Client: A tyrosine on a loop of my target, a bacterial DUF1801 domain-containing protein, meets both helices of my 65-residue minibinder.

The target is: MANPKFETPEEYIKSFAKPVQDVLKKVRGAVKKAVPDAEEVISYNVPAFKTTGWILYYSAYTNHFSISCPPPFTIFDVFKEELSAYKTSKSAIQFPLDEPVPVKLITDIAKFRAKENLETEPKNKKIKKRAA

The starting binder is: MRSSEEEFEAFMAEFREAADALMEAIARLPPSPERDELIERVLGSFPIARHELYLAWLERQERQQ

Backbone model:
Amino acid sequence: MANPKFETPEEYIKSFAKPVQDVLKKVRGAVKKAVPDAEEVISYNVPAFKTTGWILYYSAYTNHFSISCPPPFTIFDVFKEELSAYKTSKSAIQFPLDEPVPVKLITDIAKFRAKENLETEPKNKKIKKRAA
Amino acid sequence: MRSSEEEFEAFMAEFREAADALMEAIARLPPSPERDELIERVLGSFPIARHELYLAWLERQERQQ
């Protein structure tokens, strides 16, 4: 096992079998197209995209890949209907590897997160309700 | 001289460093369904914990003026 720490998203993706690599490349492509100026890095030892704030993280497992989202978790309300087909938690969505990658949904989520970050820039010290 | 905000940001940086290290340590375990489940659950907990810590910090700031 030569992969406990990943330095780049490319290293992360290459650590999986080819079919999973193809899936992850589609996820990566969807986010890059949605938010062309996002930076892709390793965070929490998995790939993540950020602009002025974090957009999302993706990771792969035996039978699914997951997209994890940072606070305020608004996407789970905004995309409630679209996400009803998938298993979700408070912070993440599981997508079965044996189904087509939902490129449009992932694109829409990434666009929403980027817009949400711009409207609430991390360095803005605006007073917000505690629900933030 | 650190402000309360600067102290909180330093703590959050320490939190992130520890979280990164924990994820790297878990990844060193032999591949198994149990390891994958642990990776996913721990990863998902970080944004939740960070959010709760931020809300708690905001509450303290409101009380302290």

Consultant: That is target Y44. The binder's second helix also reaches target Y61, the polar strand residues H64, S66 and Q94, and the loop around P71. Every structure here is computed, and every verdict on binding comes from a predicted score for the interface, not a measurement.

Client: The first round mutates the binder's first helix with R16D. What happens?

Consultant: The arginine hydrogen-bonds to target S43 and Y44 and rests against Y44 and W54. Predicted affinity is higher with aspartate, making this the running best. Only a hydrogen bond to target Y44 remains, so a short polar side chain may suffice, though the contacts don't explain the gain.

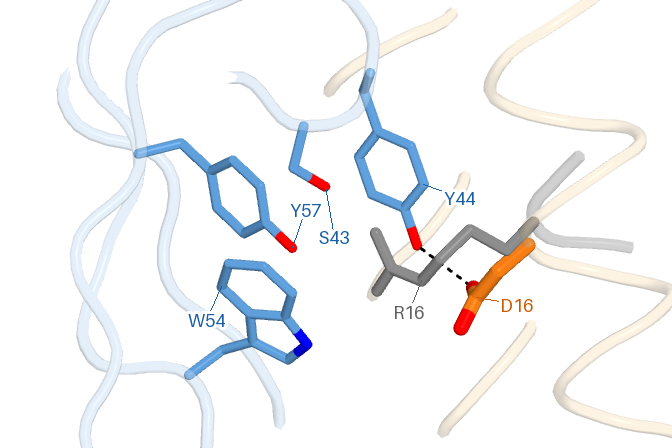
R16D is shown with the old side chain gray, the new one orange, and target S43, Y44, W54 and Y57 blue. Each close-up shows one of several predicted models, with close polar atoms joined by dashes; the text counts only contacts that most of the models share.

Client: What about A27R, further along that helix?

Consultant: The alanine touches target P4. The mutant scores below the running best and is dropped. Arginine reaches target P4 and F6, but the binder shifts, losing contacts with target Y44, F73 and S91. Its bulk probably disturbs the fit.

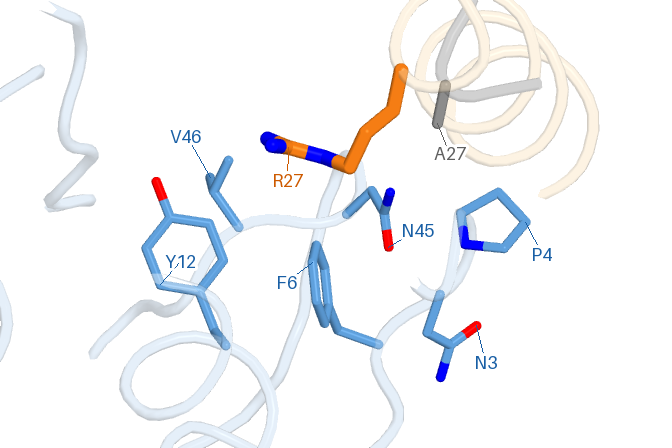
A27R is shown with target P4, F6 and N45.

Client: And E40P, in the second helix?

Consultant: The glutamate lies against target Y61 and H64 and hydrogen-bonds to H64, S66 and Q94. Proline is far inferior by the score, and the binder cannot be placed reliably. It cannot make those bonds and may also distort the helix.

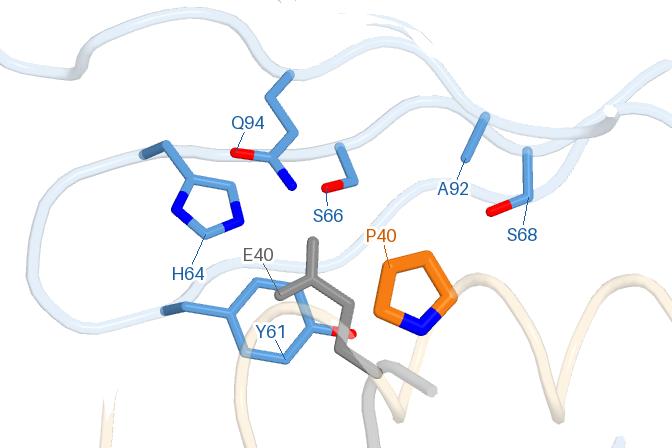
E40P is shown with target Y61, H64, S66 and Q94.

Client: How does A19E+P31V+F46M fare?

Consultant: Binder A19 and F46 both touch target Y44, while P31, in the binder's loop, has no steady partner. The combination comes out far behind in the prediction, with no dependable binding arrangement. Disturbed packing around the tyrosine or a looser loop could be responsible.

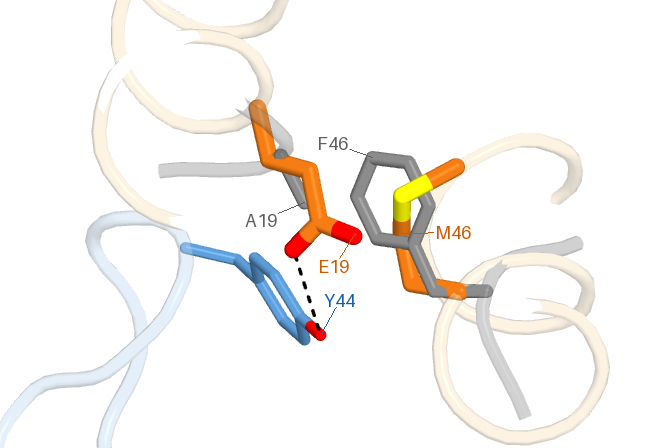
A19E and F46M are shown with target Y44.

Client: What does E40I+G44N+E52Q do?

Consultant: Binder E40 bonds to the polar strand patch, G44 makes a backbone hydrogen bond to target S91, and binder E52 grazes target K90. Predicted affinity is far lower, and no convincing complex emerges. Losing the glutamate's bonds is a plausible cause, though asparagine might also crowd the space glycine leaves.

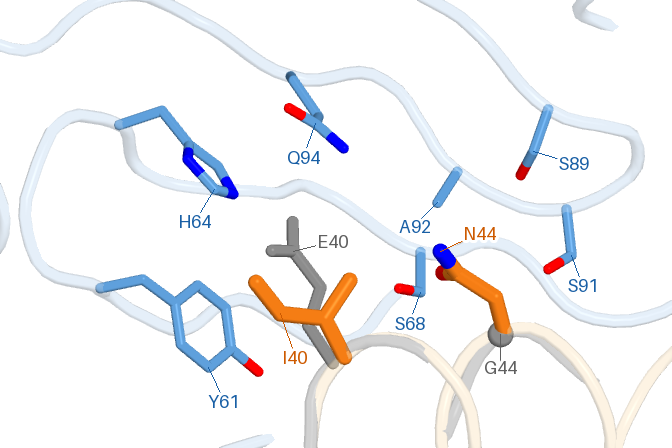
E40I and G44N are shown with target H64, S91 and Q94.

Client: And E9P+A27P+E52P?

Consultant: Binder E9 has no lasting contact, while A27 and E52 meet target P4 and, faintly, K90. This scores far below the running best. None of the prolines engages the target steadily, and the bond to target S91 disappears, despite new ones to N45 and T62. Proline lacks a backbone amide hydrogen, so both helices probably suffer.

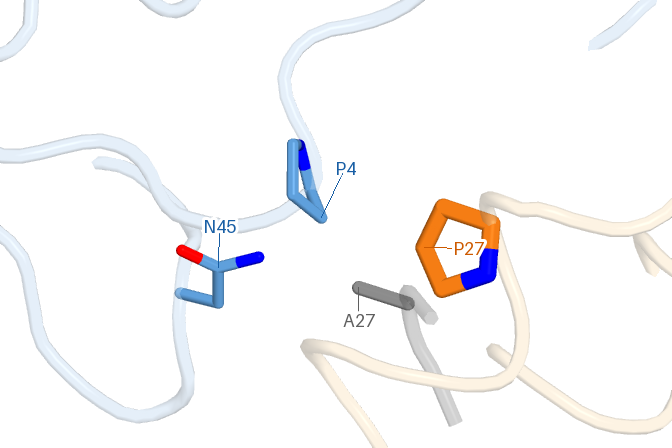
A27P is shown with target P4 and N45.

Client: What comes of D36E+H51Y+Y54H?

Consultant: The aspartate touches target Y61, the histidine touches target P71 and F73, and the tyrosine has no regular partner. The set is expected to reduce affinity, so R16D alone still carries forward. Binder E36 adds hydrogen bonds to target T62, binder Y51 keeps the histidine's partners, and H54 stays free. These contacts don't explain the decline.

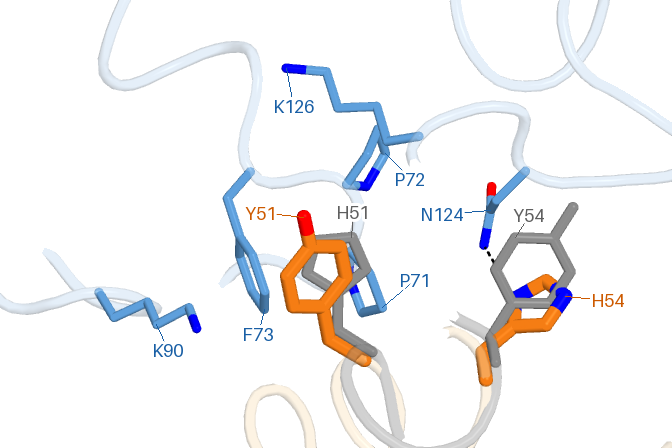
H51Y and Y54H are shown with target P71, F73 and K90.

Client: How about E5T+D16F+L43M?

Consultant: Binder E5 brushes target N124, binder D16 bonds to target Y44, and binder L43 sits against target Y44 and V46. The result is far inferior by the score, with no trustworthy placement. Phenylalanine and methionine may both upset the fit around the tyrosine, but neither is tested alone.

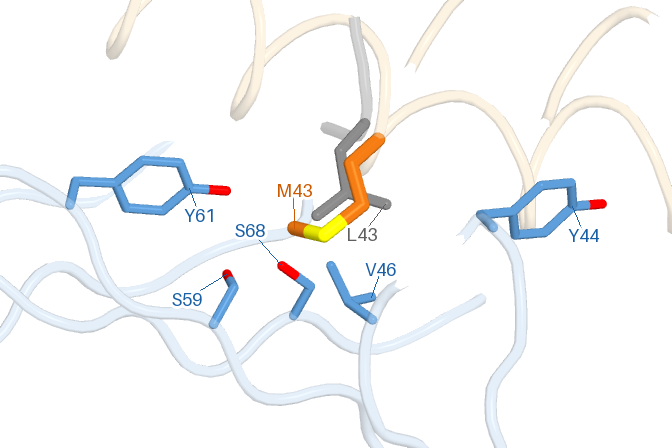
L43M is shown with target Y44, V46 and Y61.

Client: What happens with E24V+V42A+F46L?

Consultant: The glutamate forms a salt bridge with target K5, the valine makes no stable contact, and the phenylalanine leans on target Y44. This comes out ahead in the prediction and becomes the running best. Binder V24 meets target K5 and N45, binder L46 stays against target Y44, and binder A42 remains free. Binder L43 gains target Y57, and binder P47 trades target F73 for Y44 and P70, while the hydrogen bonds from binder D16 and G44 vanish. Smaller side chains may let the second helix settle closer, though no single mutation can be credited.

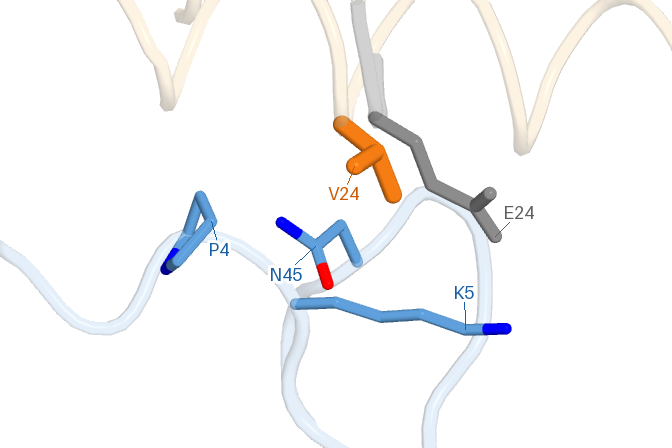
E24V is shown with target P4, K5 and N45.

Client: From there, what about V24A+E40L+Y54W?

Consultant: The valine touches target K5 and N45, the glutamate bonds to target H64 and S66, and the tyrosine skims target P122. Predicted affinity is much lower. The binder shifts, with alanine keeping only target K5, leucine only target Y61, and tryptophan finding no steady partner. Losing the glutamate's hydrogen bonds again seems the likeliest cause.

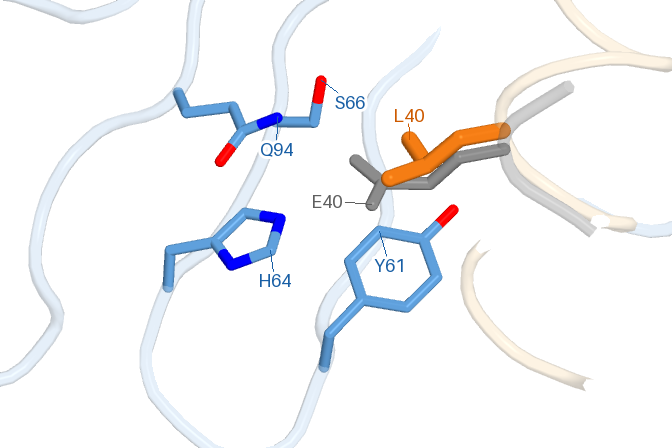
E40L is shown with target Y61, H64, S66 and Q94.

Client: And E5F+V24A+H51Y?

Consultant: In the running best, the glutamate forms a salt bridge with target R130, the valine meets target K5 and N45, and the histidine meets target P71. The variant scores far below it. Phenylalanine merely grazes target K126, alanine loses target N45, and tyrosine keeps target P71, while the binder moves and sheds contacts with target P4 and Y57. The lost salt bridge and thinner packing may both contribute.

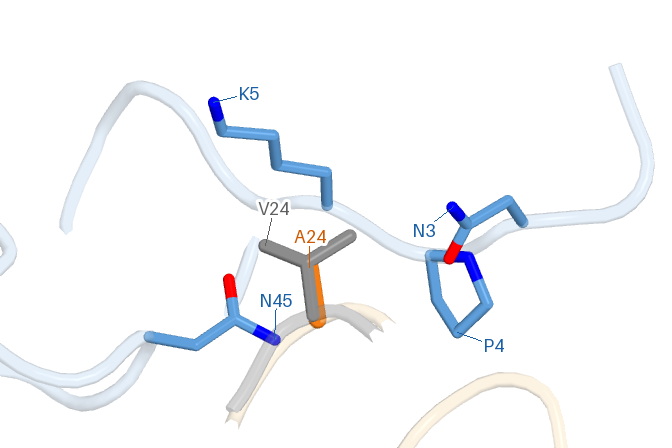
V24A is shown with target P4, K5 and N45.

Client: What does P47L do?

Consultant: The proline, within the second helix, contacts target Y44 and P70. Predicted affinity is essentially unchanged, so the running best stands. Leucine adds target Y57 and binder D16 regains its hydrogen bond, but binder I48 loses target P71. The gains and loss may offset each other.

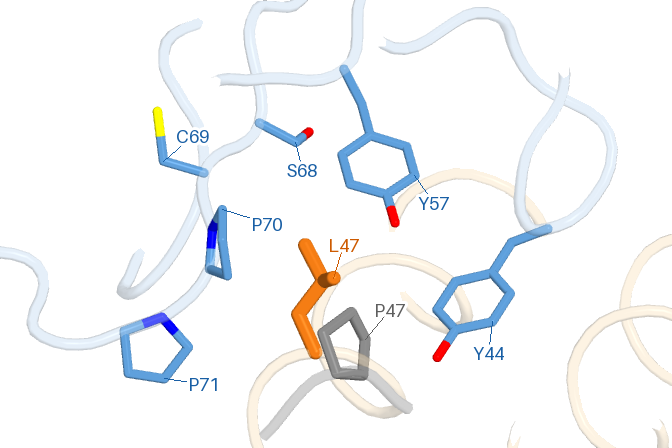
P47L is shown with target Y44, Y57, P70 and P71.

Client: How does V24I+I39M+L43Y turn out?

Consultant: The valine lies against target K5 and N45, the isoleucine against target Y61, and the leucine among target Y44, V46 and Y57. These mutations are expected to reduce affinity sharply, and the binder's placement becomes uncertain. Tyrosine may be too large for the leucine's niche, although the other mutations could matter too.

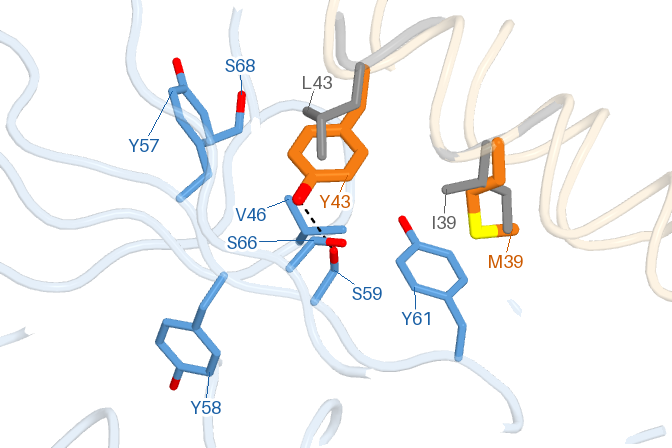
L43Y and I39M are shown with target V46, Y57 and Y61.

Client: What about D20A?

Consultant: The aspartate hydrogen-bonds to the backbone of target Y44. Alanine comes out behind in the prediction and is not kept. It only brushes the tyrosine, and a methyl group cannot accept a hydrogen bond, which suggests that bond helps hold the target loop.

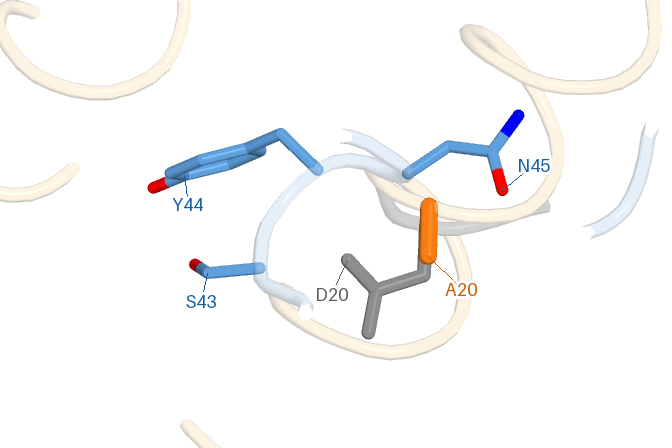
D20A is shown with target S43, Y44 and N45.

Client: And the round with D16N+I39L+P47L?

Consultant: The aspartate currently lacks a steady partner, the isoleucine touches target Y61, and the proline touches target Y44 and P70. The combination is superior by the score and becomes the running best. Binder N16 touches and hydrogen-bonds to target Y44, binder L39 keeps target Y61, and binder L47 spans target Y44, Y57, S68, C69 and P70. Binder D36 also bonds to target T62, while binder A27 and I48 lose target P4 and P71, respectively. Since P47L alone scores level, the gain probably needs at least one of its companions.

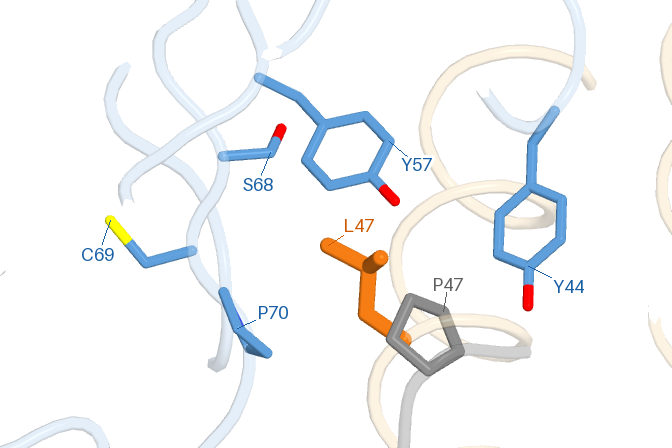
P47L is shown with target Y44, Y57, S68, C69 and P70.

Client: What does Y54K change?

Consultant: The tyrosine lightly touches target E121, P122 and K123. Lysine scores about level with the running best and is not adopted. It just grazes target P122, so this position appears peripheral.

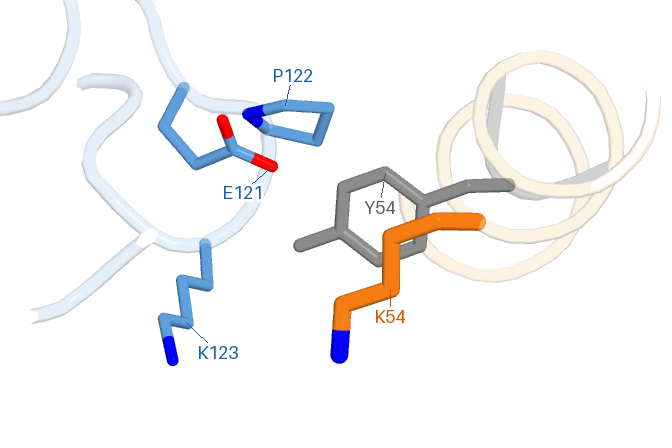
Y54K is shown with target E121, P122 and K123.

Client: Which design is best overall?

Consultant: The one carrying R16N+E24V+I39L+V42A+F46L+P47L. Its predicted affinity is far higher than the starting binder's, and its interface is modelled with confidence.

Its sequence is: MRSSEEEFEAFMAEFNEAADALMVAIARLPPSPERDELLERALGSLLIARHELYLAWLERQERQQ

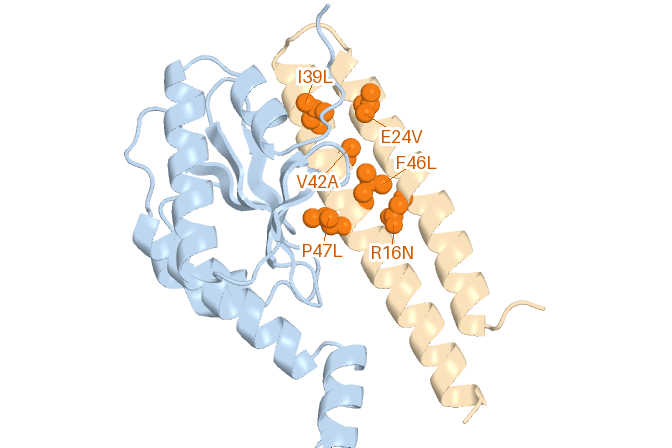
The final complex is shown with the target pale blue, the binder pale orange, and side chains that differ from the start as orange spheres.

Client: So what does this target want from a binder?

Consultant: The predictions favor surrounding target Y44 with short polar groups, binder N16 and D20, and nonpolar ones, binder A19, M23, L43, L46 and L47. They favor glutamate at binder position 40, bonding to target H64, S66 and Q94; every variant replacing it scores far lower. Binder D36 and L39 cover target Y61, and binder V24 meets target K5 and N45, though these positions are only tested in combinations.

The predictions argue against removing the binder's carboxylates at 20 and 40, adding prolines to its helices, or placing arginine at 27, and more tentatively against aromatics at 16 or 43. Extra contacts alone do not ensure higher predicted affinity.